Mutations in a minibinder against a glyoxalase

The target was a glyoxalase from the FCB group, or possibly one domain of it.

Target sequence: MGRVAHFEIVASDPQQAATFYNGVFGWEIRPWDGHGEYLLVLTGEDDEVPGINGAIVHRSQSPAGSVNLVDVVSLDTAMVRVAENGGTIVHTRTTVPGVGYVAYCRDPEGNAFGLIERSPTAS

Starting binder sequence: GRRVTMEDLLRIAEEKYGAGSPIYRDLAAIYEAYGDDVLPRFLQSIHDLLSSDDEESYREARFHVRFQASFARGYMYLRRNQ

Predicted starting complex, target first:
Amino acid sequence: MGRVAHFEIVASDPQQAATFYNGVFGWEIRPWDGHGEYLLVLTGEDDEVPGINGAIVHRSQSPAGSVNLVDVVSLDTAMVRVAENGGTIVHTRTTVPGVGYVAYCRDPEGNAFGLIERSPTAS
Amino acid sequence: GRRVTMEDLLRIAEEKYGAGSPIYRDLAAIYEAYGDDVLPRFLQSIHDLLSSDDEESYREARFHVRFQASFARGYMYLRRNQ
């Protein structure tokens, strides 16, 4: 069973959003190599306070807007379970190089969320 | 050319910062989770950054290693609790 383990904040100007979140919370934010408009976000040190890291993504690259992403062992299996429980798959399998594969879904209320399958060889 | 391995990264981190350092511990977590099944360009990039002596290269390496280590720990947790 997975937990919320990643987030995507959608922005029309990712660098301006990065400046905002760094200014408010001290988040460390750097561009992800190979993904132009995808910024990685570290919200803290895992050893000190448990938390979730994420990304800031350009609006043009987001099929569903800002989402929390649930960590799953298998993206394909999780997507089947989403559909069987009345959800819909908005966009299947997007690769985040060196991190994993992401799918975007909506629950029966229409709320967007994501699934992430961790894969260190995603490319 | 010989490809960079996780053992190469652990060796340079130990030599420059010590086995008790945050960067070494995070690299060890990545290695425990994945072995050498990590993108070659990640391995090469981190190796080049850690081979440099400047502070910004270290901060860049540290950032990406921290992000990957967080994912590696979650990966191990998920597999252990299936």

All structures and binding effects described here were inferred by computation, and none was observed in an experiment.

The first candidate carried F71Q, in the binder's fourth helix. F71 had rested against target H6, V99, I116 and R118, and its backbone had hydrogen-bonded to R118. As for the effect, the binder ended up with better predicted binding than the starting design. Q71 gave up the packing but still hydrogen-bonded to R118, while binder R59 came close to the like-charged target R30. A flexible amide may suit the neighborhood of an arginine better than a bulky ring does. This candidate became the template, the design on which further mutations were made.

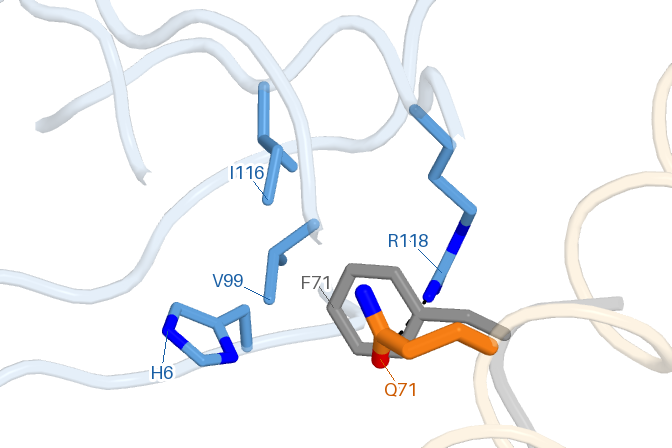
F71Q beside target H6, V99, I116 and R118, with the old side chain gray, the new one orange and target residues blue. The close-ups each come from a single predicted structure, whose polar contacts are dashed; the text goes by what most predictions agree on, which may be fewer bonds.

The next candidate combined L39N and E60R. L39, in a binder loop, had packed against target G98 and T121 and shared a backbone hydrogen bond with P120, while E60, in the fourth helix, had formed a salt bridge with target R30. Carrying both mutations, the binder was predicted to be weaker than the template. N39 kept the backbone bond and added a bond to the backbone of target A122, but lost the packing. R60 paired with target D33 instead of R30. The new polar contacts may not have repaid the loss of leucine's nonpolar surface, although the two mutations were not separated.

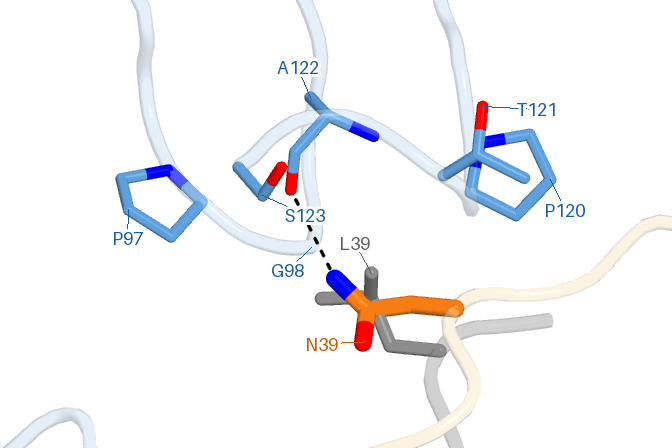
L39N with target P97, G98 and P120 through S123.

H64F and R79H both altered the fourth helix. H64 had only grazed target P31, W32 and L40, and R79 had leaned on target V73. With these in the binder, the model pointed to better binding than the template's. F64 packed against target R30, W32 and L40, H79 stayed on V73, and the salt bridge from binder E60 to R30 disappeared. A nonpolar ring fitting among tryptophan, leucine and the arginine stalk was the likelier source of the gain, though neither mutation was tested alone. Both entered the template.

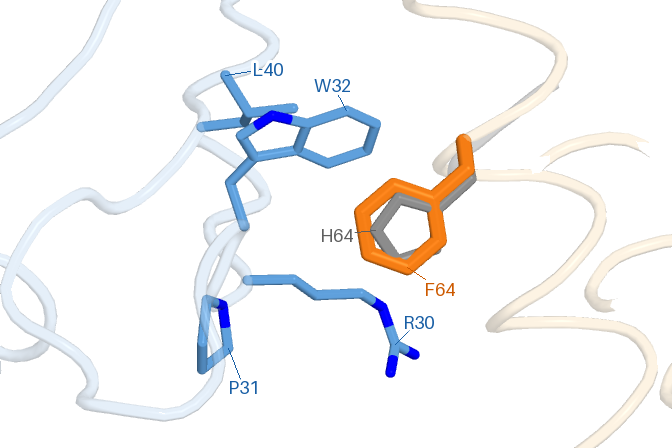
H64F with target R30, P31, W32 and L40.

Another candidate carried S45M, E60K and Q68M. S45, in the third helix, had no stable contact, E60 now only brushed target R30, and Q68, in the fourth helix, had hydrogen-bonded to the backbone of target G98. Carrying these mutations, the binder was predicted to bind better than the template. M45 and M68 lightly touched target W32 and G98, respectively, K60 lay against R30, and binder F42 settled onto W32. Added nonpolar contact, including that of the lysine stalk, may have outweighed the lost hydrogen bond and the nearness of like charges. All three were kept, with no way to divide the credit.

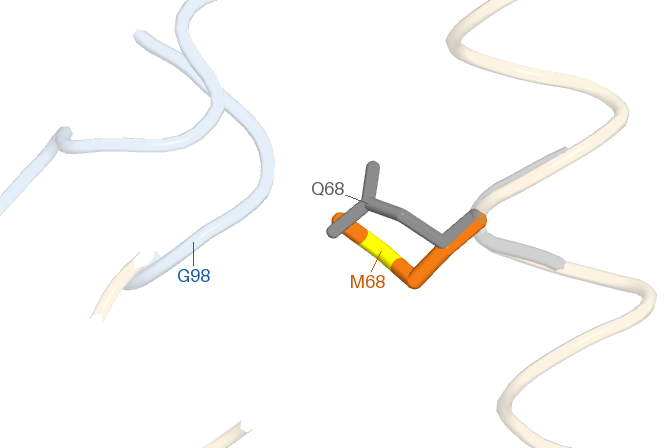
Q68M with target G98.

D37T, F64L and R66Y came next. Loop residue D37 had skimmed target P120 and T121, and F64 had covered target R30, W32 and L40. R66, in the fourth helix, had formed salt bridges with target E28 and E45, packed on L42 and hydrogen-bonded to the G44 backbone. As for this trio, the binder ended up far worse in predicted binding. T37 touched as lightly as before, but L64 reached only W32. Y66 packed on L42 and E45 and bonded to the G44 and D46 backbones, yet a neutral ring could not form salt bridges. Lost charge pairing and the smaller side chain at 64 were both plausible causes.

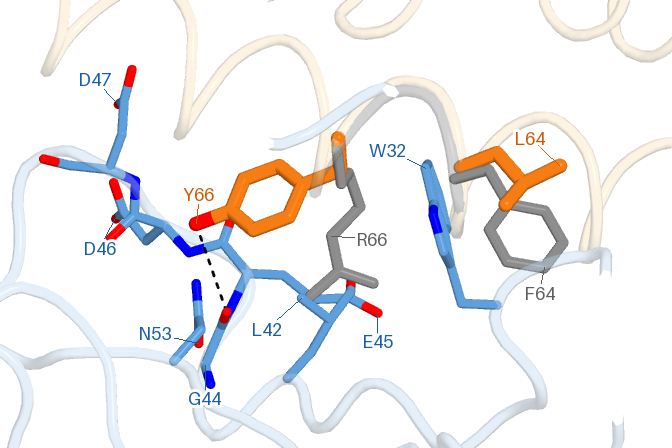
R66Y and F64L with target W32, L42, G44, E45, D46, D47 and N53.

I30M, R62K and Y77A changed the second and fourth helices. In the template, binder I30 and R62 had no lasting target contact, and Y77 just reached target R3. Carrying the three, the binder was probably no different from the template in modelled affinity. None of the new side chains engaged the target. Binder R66 lost its salt bridge to target E28, which suggested that this particular pairing could be spared. The template was retained.

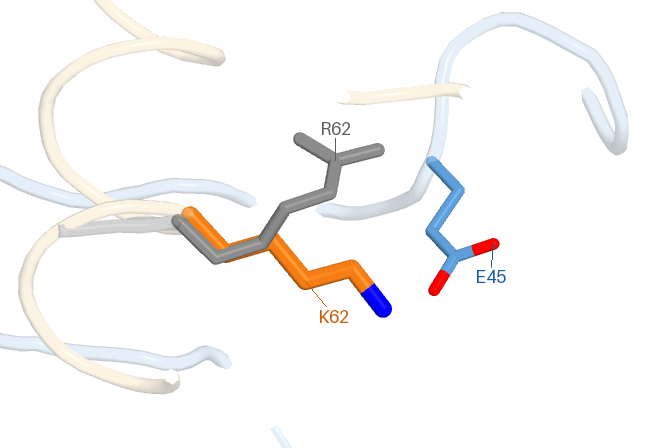
R62K with target E45.

The following candidate joined L39F, R66N and M68Y. L39 had packed on target P97, G98 and T121, R66 had paired with target E28 and E45, and M68 had grazed target G98. With these in the binder, the prediction was a far poorer binder than the template. F39 kept its backbone bond to P120 but packed only on G98, and N66 retained only its contact with target L42. Y68 gained packing and hydrogen bonds at G98 and P120, while binder F42 left target W32. The short, neutral asparagine probably could not serve the acidic patch, though the two new rings may also have disturbed the fit.

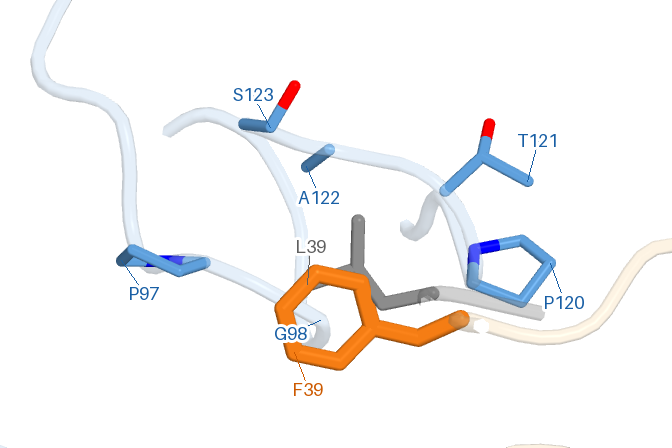
L39F with target P97, G98 and P120 through S123.

E14K reversed a charge in the first helix, where E14 had made no steady contact with the target. Carrying it, the binder was predicted to bind like the template. K14 also stayed clear of the target, presumably too distant for its charge to matter. Binder K60 slipped off target R30 without evident cost.

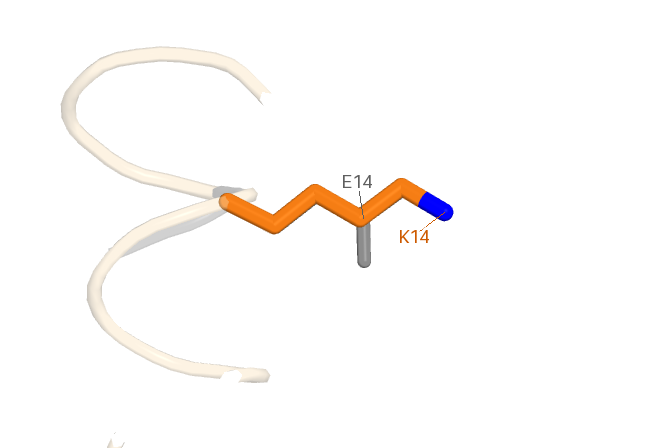
E14K, with no target residue close enough to be drawn.

Y17R replaced another first-helix residue that lay away from the interface. As for this mutation, the binder ended up with about the same predicted binding as before. R17 found no partner on the target, so trading a ring for a charge apparently had nothing to act on.

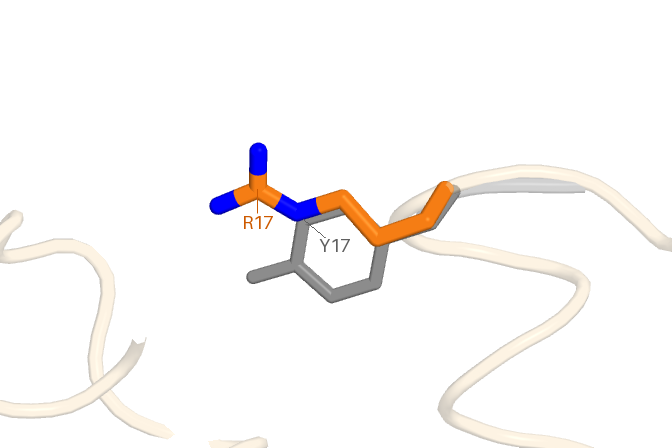
Y17R, with no target residue near enough to show.

M6I, also in the first helix, replaced a methionine with no persistent target contact. Carrying it, the binder was expected to be no stronger or weaker than the template. I6 made no contact either, and the exchange of one nonpolar side chain for another seemed to be tolerated.

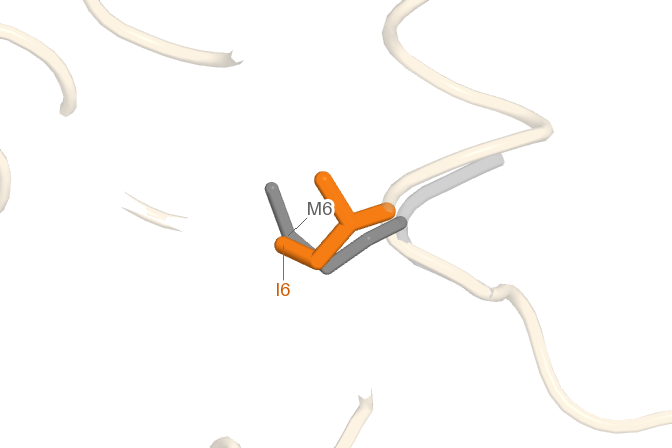
M6I, with no target residue within drawing range.

F63Y added a hydroxyl group to a ring in the fourth helix that had packed against target E28, I29, R30, L40 and L42. With Y63 in the binder, the computed result was a far poorer binder than the template. The tyrosine kept those contacts and added hydrogen bonds to the backbones of R30 and L40, and new salt bridges appeared elsewhere. However, binder F64 lost its packing on R30 and L40, and K60 left R30. Accommodating the hydroxyl probably shifted the helix and cost the neighboring ring its seat. Extra hydrogen bonds were thus no guarantee of a better design.

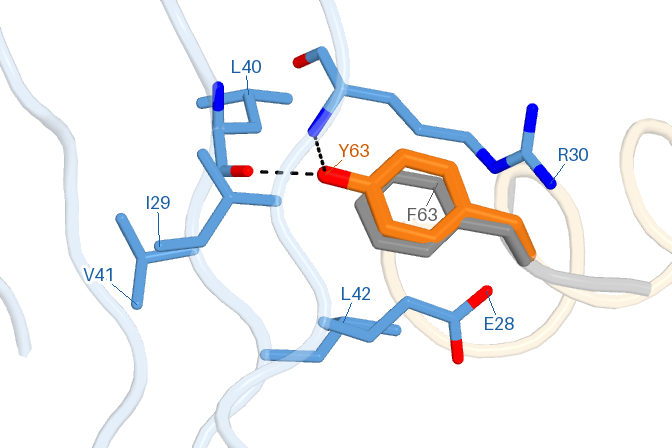
F63Y with target E28, I29, R30, L40, V41 and L42.

R3P fell in the binder's N-terminal loop, where the arginine had no steady hold on the target. Carrying it, the binder was modelled as binding like the template. P3 likewise made no contact, and proline's restricted backbone was presumably easy to accept outside a helix.

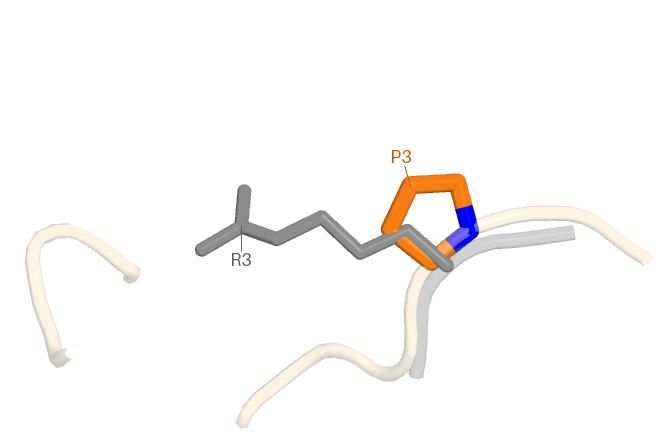
R3P, with no target residue close enough to appear.

Q82L changed the binder's C-terminal residue, which had lightly touched target V73. As for this mutation, predicted binding ended up about where it had been. L82 packed on V73, a chemically reasonable match, but a contact at a mobile chain end may be worth little.

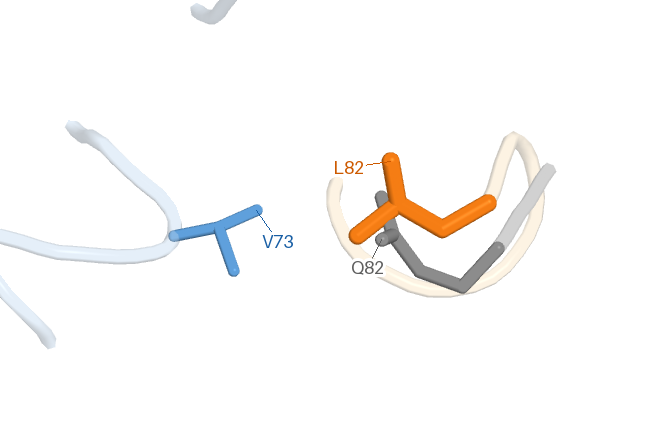
Q82L with target V73.

E56W, in the fourth helix, replaced a glutamate that had formed a salt bridge with target R30. Carrying it, the binder was predicted to be far weaker than the template. The complex could not be modelled with confidence, so no new contacts could be assigned. Losing the negative charge beside R30, with binder R59 and K60 nearby, may have been responsible, as may the bulk of tryptophan.

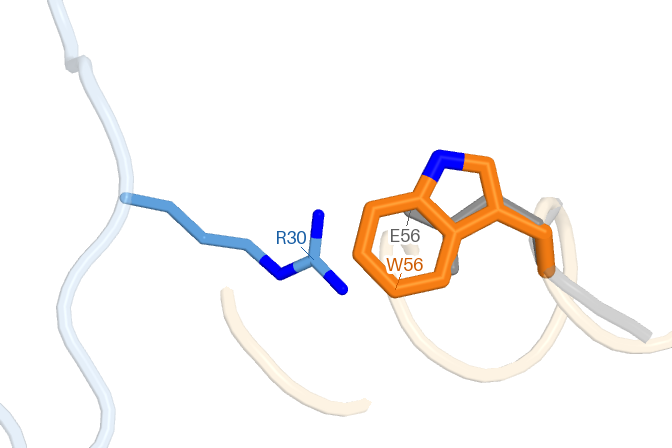
E56W laid onto the earlier design's pose, with target R30.

D37N, M45Y and Y77L altered three marginal positions, which had brushed target P120 and T121, W32, and R3, respectively. With these in the binder, predicted binding was on par with the template's. N37 still grazed the same residues, Y45 and L77 made no stable contact, and binder K60 again left target R30. Such glancing contacts seemed to contribute little, and the template stayed unchanged.

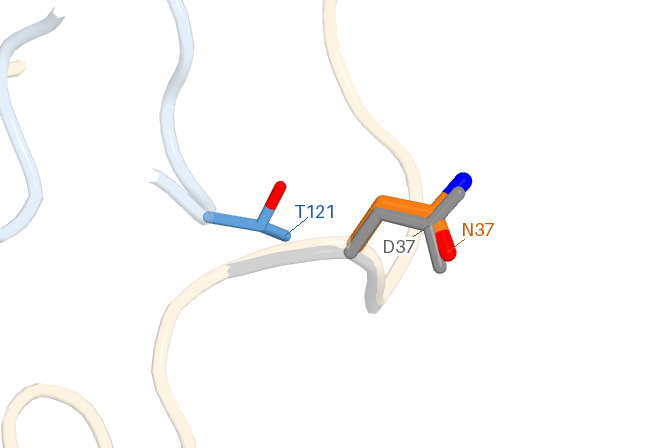
D37N with target T121.

K60A and R73F removed two positive charges from the fourth helix. K60 had lain against target R30, and R73 had just touched target D46. Carrying both, the binder was predicted to bind worse than the template. A60 scarcely reached R30, and F73 had no steady partner. Because the K60 contact had lapsed harmlessly in other candidates, its loss was an incomplete explanation. Removing a positive charge near D46 may have mattered too.

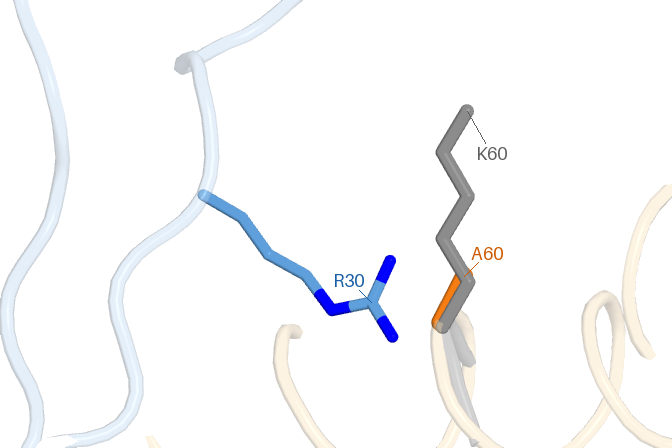
K60A with target R30.

V38S, R66N and F67L were made together. Loop residue V38 had skimmed target P120 and T121, R66 had bridged to target E28 and E45, and its helical neighbor F67 had packed on target L40, L42 and N53. As for this combination, the binder ended up far worse in predicted binding. S38 grazed only P120, N66 touched L42 and E45 without salt bridges, and L67 reached only L40. Binder Q71 also lost its hydrogen bond to target R118. Shortening adjacent side chains probably weakened both charge pairing and packing. Every replacement of R66 had accompanied a large predicted loss, though always alongside other mutations.

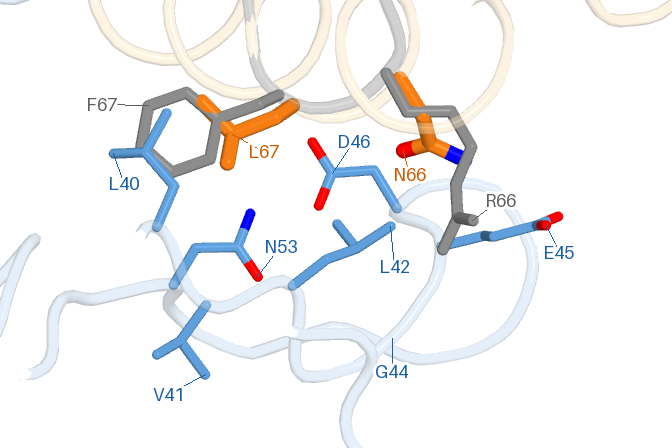
F67L and R66N with target L40, V41, L42, G44, E45, D46 and N53.

Q82Y placed a ring at the C-terminus, where glutamine had grazed target V73. Carrying it, the binder was probably no different from the template in computed affinity. Y82 packed on V73 as leucine had, again suggesting that extra contact at this edge added little.

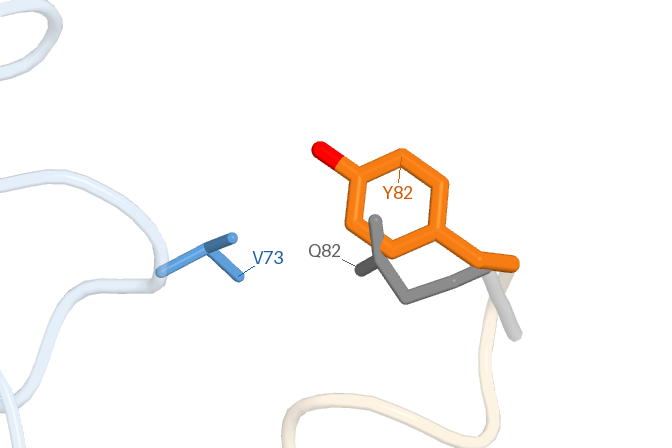
Q82Y with target V73.

D37I replaced the loop aspartate that had lightly touched target P120 and T121. With it in the binder, predicted binding was on par with the template's. I37 touched the same residues just as lightly, so this position appeared indifferent to charge and polarity.

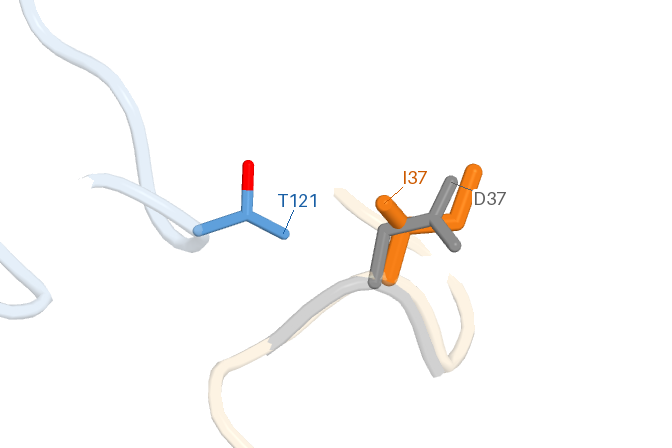
D37I with target T121.

The best design overall was the template carrying S45M, E60K, H64F, Q68M, F71Q and R79H. It was predicted to bind far better than the starting design, with a confidently modelled interface.

Final binder sequence: GRRVTMEDLLRIAEEKYGAGSPIYRDLAAIYEAYGDDVLPRFLQMIHDLLSSDDEESYRKARFFVRFMASQARGYMYLHRNQ

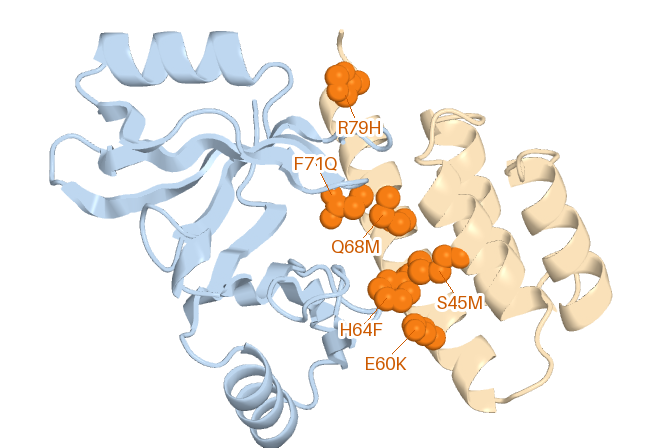
The final complex, with the target pale blue, the binder pale orange and side chains that differ from the start as orange spheres.

For this target, the predictions favored an interface carried mainly by the binder's fourth helix. Phenylalanines at 63, 64 and 67 covered the target surface around R30, W32, L40 and L42, supported by binder F42. On either side of these rings, the favored charges were glutamate at 56 for target R30 and arginine at 66 for target E28 and E45. Glutamine was preferred to phenylalanine at 71, beside target R118. Leucine at 39 fitted against target P97, G98 and T121, while binder L78 and H79 rested on target V73.

The predictions argued most directly against a hydroxyl on the ring at 63 and tryptophan at 56. On evidence from combined mutations, they also disfavored smaller side chains at 64 and 67, neutral residues at 66, asparagine or phenylalanine at 39, and the joint removal of K60 and R73. The changes tried in the first helix, at the chain ends and at 37 or 77 made little predicted difference.